Target: Pseudouridine synthase RsuA/RluA-like domain-containing protein, from Saprospirales: MLQIHIIKETKDWMVISKPAGIQVERNPFGPSVESLVYAHLEAERRNPYVGIVHRLDRVTTGVVLVAKHRSVLRKLNRQFVEKDVRKTYLAAVSQPPPSEQGTLHHWLEKDRAAKRAIVHKEPIGKARECLLNYKVLTTTSDNRTLLELEPLTGRYHQIRAQLAFEGCPVAGDVHYGAAQPYQDHHIMLHAWKLEFFDERKKDRRLVEAPLPEWAEALK
Starting binder, a 124-residue nanobody numbered sequentially, as is the target: QVQLVESGGGLVQPGGSLRLSCAASGFTFSPDLMAWFRQAPGKEREGVSWLRVKSGRTTYVDSVKDRFTISRHNANNTVYLQMNMLKPEDTAIYYCAAFVNPGGGGPDNPKIYWGQGTQVTVSS

Here is the predicted structure of the unmutated complex.
């Protein structure tokens, strides 16, 4: 049985470290963050509430915040809508972007048939504006590069698609043009940090997932 | 309807200071995030600083940290960028941006409004 990795749990919410290969919401085909959290909470009370606040791609690892009550879900959801949450990701790419830091500014639309995001350099049709701040943390002599990323928007596959469009797809992300896979349903993209406001404590919380091995190796 | 109007740009010597203003009007919903971006000649537009309106929390890119300060005047929806210790590499058109999430929309569906930009030139 796949075990859930709990980073922090309070009366109102919990943050888990999502493994690669599962999605956040329930599905008929296997475990999810939602189903694993439900099973965890069911050990202590009947019919527990599990509120999904936000999602990561199946192939992405890292922090996922979950509400334990409906009223908490509403409050957390409002913070995400109001941009009062800070999300920090790590990604490995096979070569550095042109600048040590910057903002990728594109227009993105979802291609449902191909199950991928299509990125444009200019406004077009129904494509939606997307912004991704990045900073190079390290670059090895063979050009393997660790990026710190802060998305200011949360479009479908945004980080993966924007980096690929700029010529530096996430390592292992063959769906977006990486040369080699990494692991089954696993790319080198990690939701590293999440900062949000804890209404009960009237204080901001910073929760951090453990670094994956590929990120440790790129130090 | 929605308007962001930047002002306060100009020519300044290295080491000097400027204060940029961004007056925002015409919003049906209050902005959730207000930001300054800049675009240097021949370069892509990049983020400089952003302010989360509800919490008041601010973020800066490393190259301007401790030199620039973003702030907001709640009563008139004006955002400022105080720029101190200016360097030639700060030369750019500076743009104000507002991120607005209409009521009932999901957290990942903001509309982004941009100002026309104001030129900052730091002569070497």
């Amino acid at each position: 049985m796949l075990q859930i990795h709990i980073i922090k749990e309070t009366k109102d919410w919990m943050v888990i470290s999502k493994p690669a290969g599962i999605q956040v919401e329930r599905n008929p085909f296997g475990p999810s963050v939602e189903s694993l959290v439900y099973a965890h909470l069911e050990a202590e009370r009947r019919n527990p509430y599990v509120g999904i606040v936000h999602r990561l791609d199946r192939v992405t690892t890292g922090v996922v915040l979950v509400a334990k009550h409906r009223s908490v879900l509403r409050k957390l959801n409002r913070q995400f809508v109001e941009k009062d949450v800070r999300k920090t990701y790590l990604a490995a790419v096979s070569q550095p972007p042109p600048s040590e830091q910057g903002t990728l500014h594109h227009w993105l639309e979802k291609d449902r048939a191909a199950k991928r995001a299509i990125v444009h350099k200019e406004p077009i049709g129904k494509a939606r504006e997307c912004l991704l701040n990045y900073k190079v943390l390290t670059t090895t002599s063979d050009n393997r590069t660790l990026l710190e990323l802060e998305p200011l928007t949360g479009r479908y596959h945004q980080i993966r698609a924007q980096l690929a469009f700029e010529g530096c797809p996430v390592a292992g992300d063959v769906h977006y043009g990486a040369a080699q896979p990494y692991q089954d349903h696993h790319i080198m993209l990690h939701a590293w940090k999440l900062e949000f406001f804890d209404e009960r404590k009237k204080d901001r919380r910073l929760v951090e997932a453990p670094l994956p091995e590929w990120a440790e190796a790129l130090k | 309807q929605v308007q962001l109007v930047e002002s306060g740009g100009g020519l300044v010597q290295p080491g000097g200071s400027l204060r940029l203003s961004c007056a925002a009007s015409g919003f049906t919903f209050s902005p959730d995030l207000m930001a300054w971006f800049r675009q240097a000649p021949g370069k892509e537009r990049e983020g400089v600083s952003w302010l989360r309106v509800k919490s008041g929390r601010t973020t800066y890119v490393d190259s301007v940290k401790d030199r620039f300060t973003i702030s907001r005047h709640n009563a008139n929806n004006t955002v400022y960028l105080q720029m101190n210790m200016l360097k030639p590499e700060d030369t750019a058109i500076y743009y104000c941006a507002a991120f607005v999430n209409p009521g009932g929309g999901g957290p990942d569906n903001p509309k982004i409004y941009w100002g026309q930009g104001t030129q900052v030139t730091v002569s070497s």

Every structure and every binding outcome described here was computed by a prediction model; none was measured.

Round 1 made one edit in CDR3, N109→D. The variant, modelled in complex with the target, was seemingly a stronger binder, and it became the working design. N109 had hydrogen-bonded to the target's R128 and R155; D109 was modelled in salt bridges with both. The likely reason is charge: an acid suits a pair of arginines better than a neutral amide does.

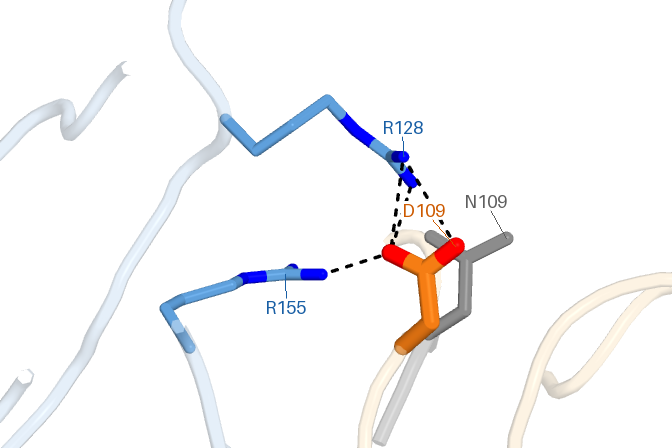
N109→D beside target R128 and R155, with the old side chain in gray, the new one in orange and the target's residues in blue. The close-ups each come from a single predicted structure, whose polar contacts are dashed; the text follows the consensus of the predictions, so the two can differ.

Round 2 tried T59→N in CDR2. Set against the working design, it was predicted to be far worse, so T59 stayed. T59 made only slight contact with the target's R86 and E150, and N59 kept just the touch on R86. Elsewhere the model even gained a salt bridge from K54 to E82 and a hydrogen bond from S63 to Q101. These contacts don't explain so large a drop.

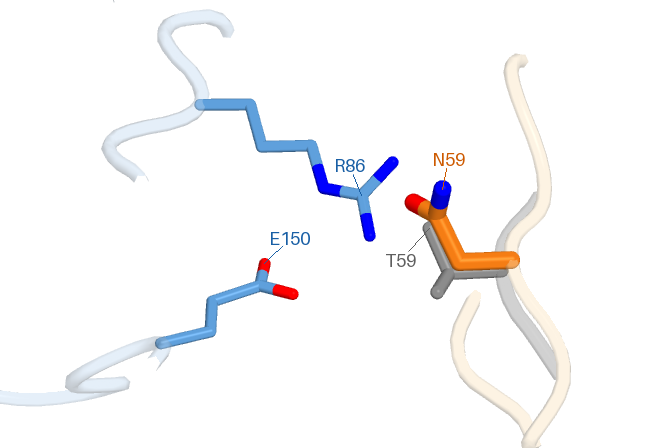
T59→N beside target R86 and E150.

Round 3 took N101→V, in CDR3. The variant was likely a much looser binder than the working design, by prediction, and was dropped. N101 rested against the target's V81, and so did V101. The one recorded loss was elsewhere, a backbone-to-backbone hydrogen bond between D108 and the target's G154. That seems too little to account for the result, which stays largely unexplained.

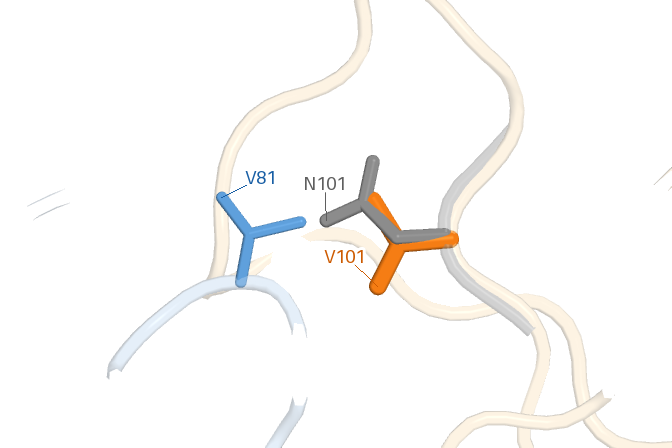
N101→V beside target V81.

Round 4 lengthened an acid in CDR3, D108→E. The variant was seemingly no different as a binder in the model, and the working design was kept. D108 formed a salt bridge with the target's K87 and a backbone hydrogen bond with G154. E108 kept both and also reached F80. Further off, R52 lost its salt bridge with E150, while K54 and R57 gained ones with E82 and D84. Keeping the negative charge probably explains why so little changed.

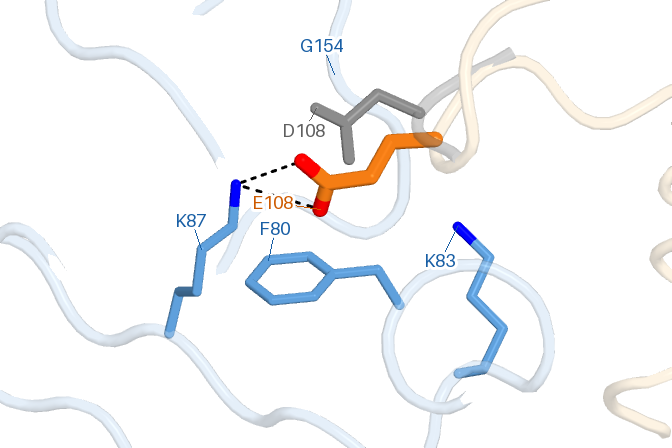
D108→E beside target F80, K83, K87 and G154.

Round 5 combined T59→V in CDR2 with D108→L and D109→G in CDR3. The comparison with the working design came out far worse in prediction, and none of the three was carried forward. The model couldn't place this variant confidently, so its new contacts can't be read. What the edits removed is clearer: the acid that had paired with K87 and the one that had paired with R128 and R155. Losing two negative charges opposite basic residues may well have hurt, but the round can't divide the blame.

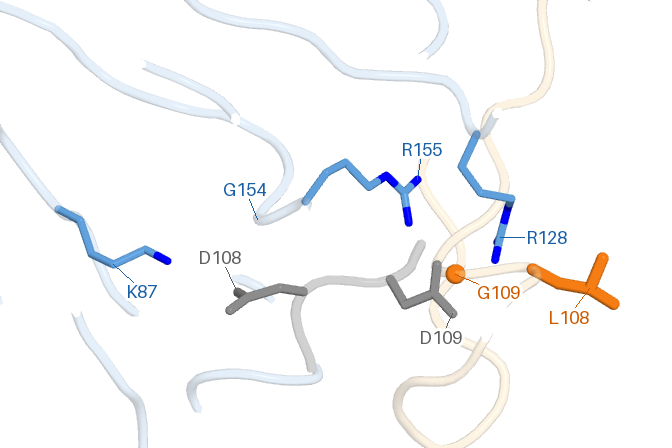
D108→L and D109→G, laid onto the earlier design's pose, beside target K87, R128, G154 and R155.

Round 6 tested D108→L alone. It was predicted to bind far less tightly than the working design, which stood. L108 settled against the target's F80 and V81, but the salt bridge with K87 and the backbone bond with G154 were gone, and P110 lost its contact with T153. Since E108 had held its ground, the likely fault is the missing charge: the new greasy contacts didn't make up for it.

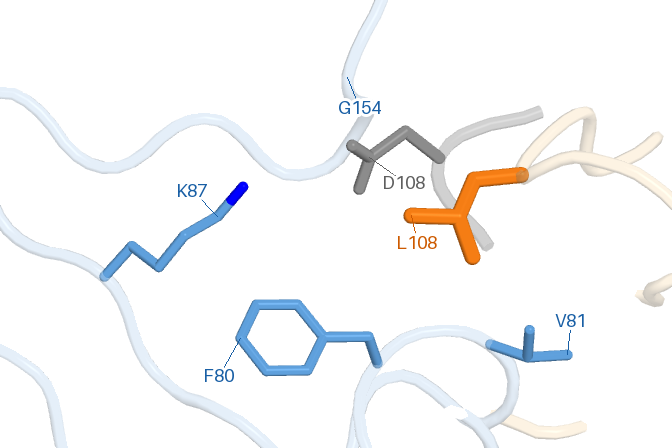
D108→L beside target F80, V81, K87 and G154.

Round 7 changed I112→K, near the end of CDR3. The variant was seemingly a far weaker binder in the model, and I112 was retained. The isoleucine had lain against the target's E129 and L131; the lysine variant had no placement reliable enough to read. A plausible reason is that a charged side chain is a poor substitute for a greasy one beside L131, even with the acidic E129 close by.

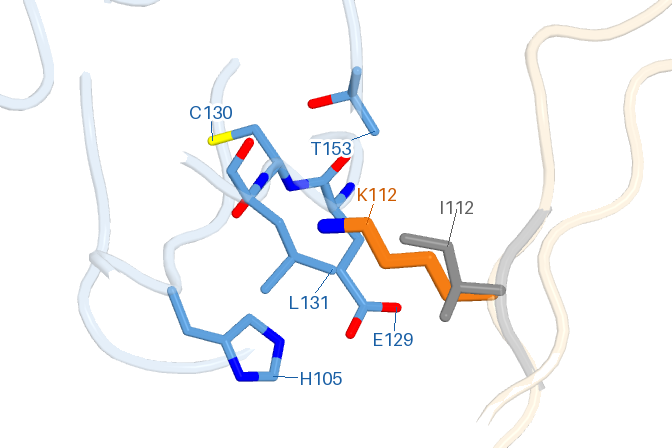
I112→K, laid onto the earlier design's pose, beside target H105, E129, C130, L131 and T153.

Round 8 brought three edits together: S55→H and R57→W in CDR2, and N101→W in CDR3. Against the working design the prediction was a tie, so nothing was carried forward. H55 kept the hydrogen bond to D84 and added contact with F197. W57 gave up R57's salt bridge with E195 but spread over E195, F196, F197 and R204. W101 lay against K83 and bonded to the backbone of V81. Meanwhile D32 lost its contacts with E82 and K83, and L33 its contact with K83. The gains and losses may have cancelled out, though the round can't say which edit did what.

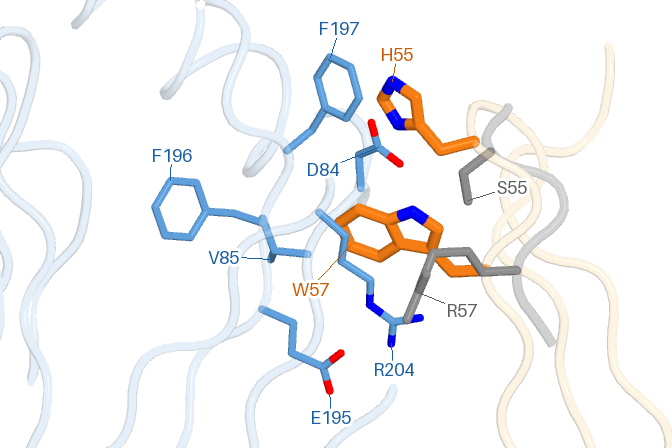
S55→H and R57→W beside target D84, V85, E195, F196, F197 and R204.

Round 9 joined L33→S in CDR1 to F99→P and P110→V in CDR3. The variant was predicted to be a much looser binder than the working design, and all three edits were discarded. Before the change, L33 leaned on K83, F99 on L131 and L152, and P110 on K83 and T153, with P110's backbone also bonded to R155. The variant had no trustworthy pose to compare. Trimming away the bulk of L33 and F99 probably cost greasy contact, but the edits weren't separated.

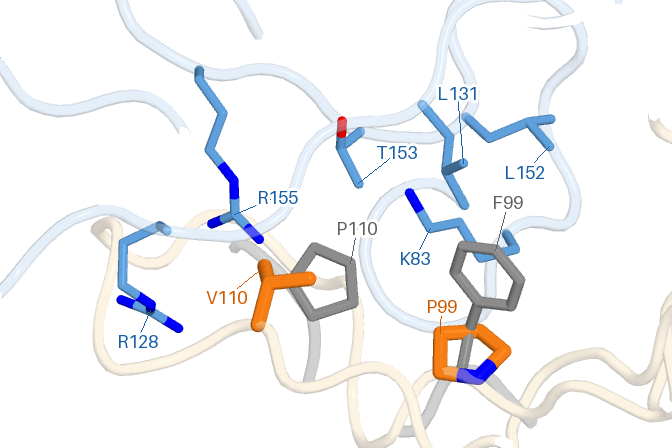
F99→P and P110→V, laid onto the earlier design's pose, beside target K83, R128, L131, L152, T153 and R155.

Round 10 joined R57→K in CDR2 to P107→I and P110→Y in CDR3. As modelled, the variant was seemingly a stronger binder, and it became the working design. K57 kept the salt bridge with E195 without R57's crowding against the like-charged R204. I107 covered F80 and V81 just as P107 had. Y110 still touched K83 but lost P110's contact with T153 and its backbone bond to R155. Relief of the repulsion near R204 may have helped, but the gain belongs to the set, not to any one edit.

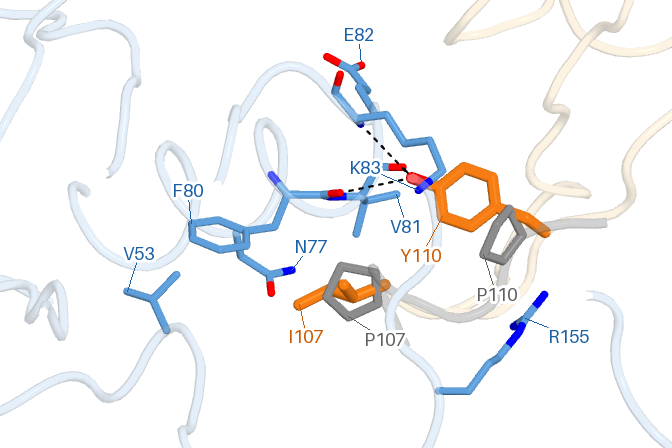
P107→I and P110→Y beside target V53, N77, F80, V81, E82, K83 and R155.

Round 11 returned to CDR1 with L33→E. Against the working design it was predicted to be worse, and L33 was kept. The leucine had touched K83 and L152. E33 formed a salt bridge with K83 but lost L152, and nearby W50 lost both its hydrogen bond to E150 and its contact with it. The new charge pair apparently didn't repay those losses.

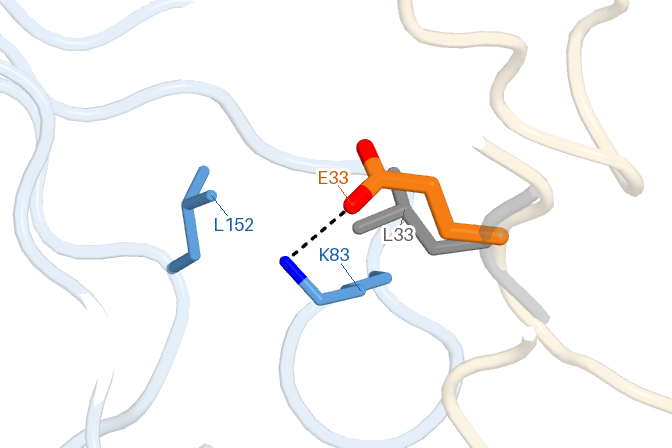
L33→E beside target K83 and L152.

Round 12 tried S55→D in CDR2. The variant was likely a far looser binder than the working design, by prediction, and was rejected. S55 had bonded to D84 through both its side chain and its backbone, and lay against R204. No dependable pose came out for D55, but a second acid facing D84 would be expected to repel it, and the nearby R204 evidently didn't offset that.

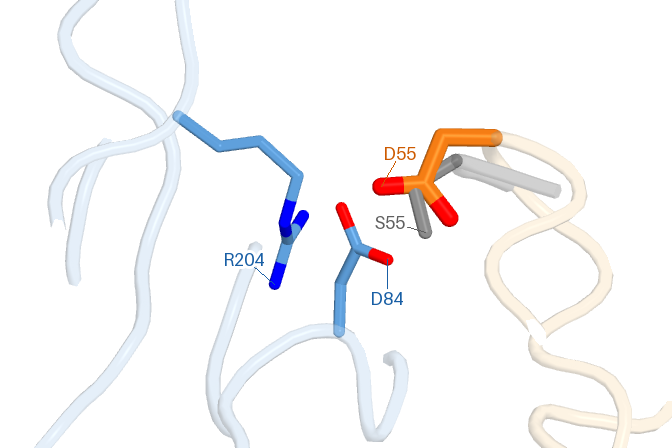
S55→D, laid onto the earlier design's pose, beside target D84 and R204.

Round 13 made a single CDR3 edit, Y110→D. The variant was seemingly a stronger binder in the model, and it became the working design. Y110 had only rested against K83. D110 kept that contact, added salt bridges with K83 and R155, and regained a backbone bond to R155. An acid between two basic residues is a natural fit by charge. F99 also gained contact with T153, and N101 with V81, while L33 lost L152.

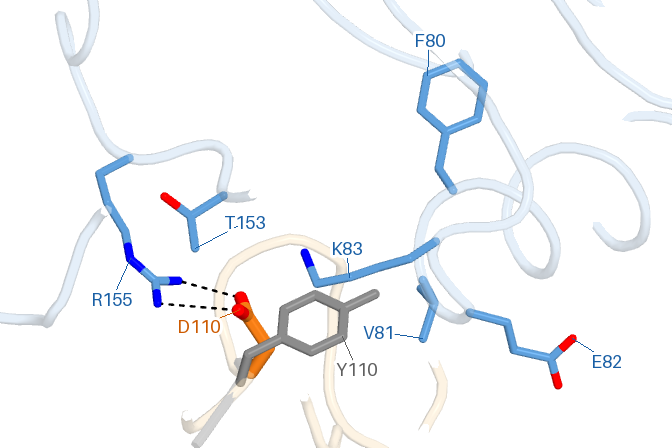
Y110→D beside target F80, V81, E82, K83, T153 and R155.

Round 14 made a close swap in CDR1, L33→I. Set against the working design, it was predicted to be worse, and L33 remained. Both side chains are greasy and similar in size, and both were modelled against K83. The contacts don't explain the difference.

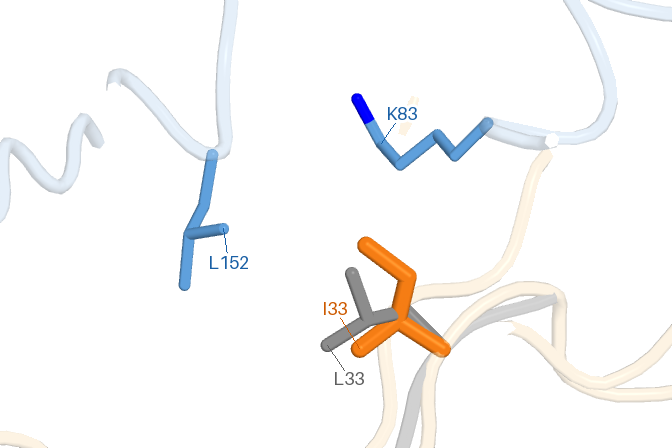
L33→I beside target K83 and L152.

Round 15 edited CDR2 with R52→S. The variant was predicted to bind far more loosely than the working design, and R52 was kept. The arginine had formed a salt bridge with E150, bonded to the backbone of K83 and V85, and lain along D84 and R86. S52 had little more than a slight touch on E129, and the whole binder shifted. A short, uncharged side chain probably can't replace so many contacts.

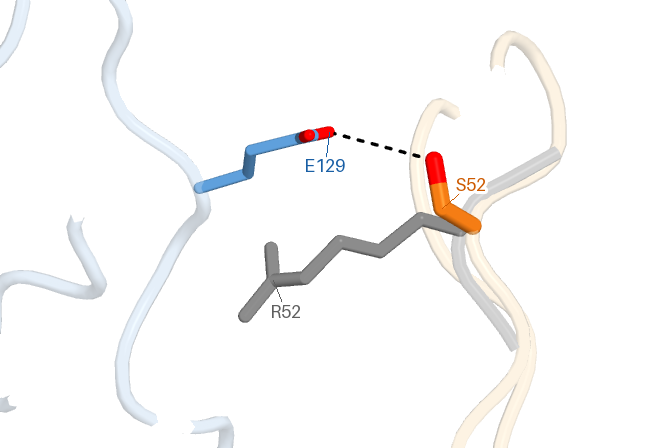
R52→S, with the old binder laid onto the new pose, beside target E129.

The best design overall was therefore the one from round 13, carrying R57→K, P107→I, N109→D and P110→D. It was predicted to bind far better than the start, with a confidently modelled interface.

Final design: QVQLVESGGGLVQPGGSLRLSCAASGFTFSPDLMAWFRQAPGKEREGVSWLRVKSGKTTYVDSVKDRFTISRHNANNTVYLQMNMLKPEDTAIYYCAAFVNPGGGGIDDDKIYWGQGTQVTVSS

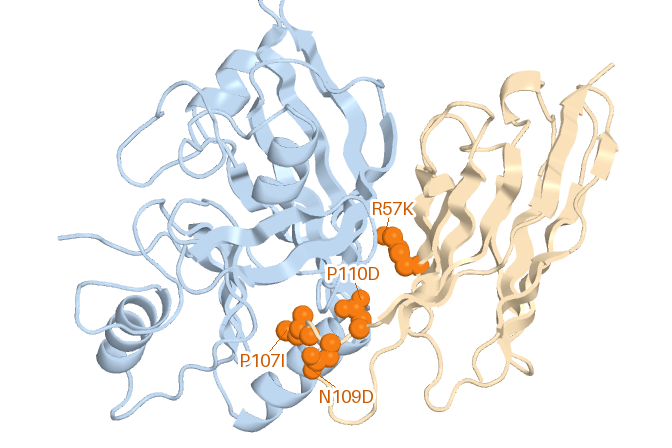
The whole final complex, with the target in pale blue, the binder in pale orange and the side chains that differ from the start as orange spheres.

For this target, the predictions favor acids in CDR3 facing its basic patch of K83, K87, R128 and R155. Position 110 is the clearest case, since D110 improved on tyrosine by itself. At 109, aspartate beat asparagine. At 108 either acid served and leucine did not, although the final model shows D108 bonding to R128 and R155 through its backbone rather than pairing with K87.

CDR2 needs the opposite charge. R52 should stay, reaching E150 and the backbone of K83 and V85. Position 57 favors a positive charge for E195, with lysine a reasonable choice near R204, though it was tested only in company. Position 55 wants a side chain that can bond to D84 without carrying a negative charge.

Greasy contacts hold the rest. I112 sits by L131 and shouldn't become lysine. L33 outdid both glutamate and isoleucine, and F99 is best left alone, though its only test was a shared one. Isoleucine at 107 is compatible with F80 and V81, but its own effect is unknown. T59 and N101 deserve caution: T59→N and N101→V were each predicted to be very costly, for reasons the contacts don't reveal.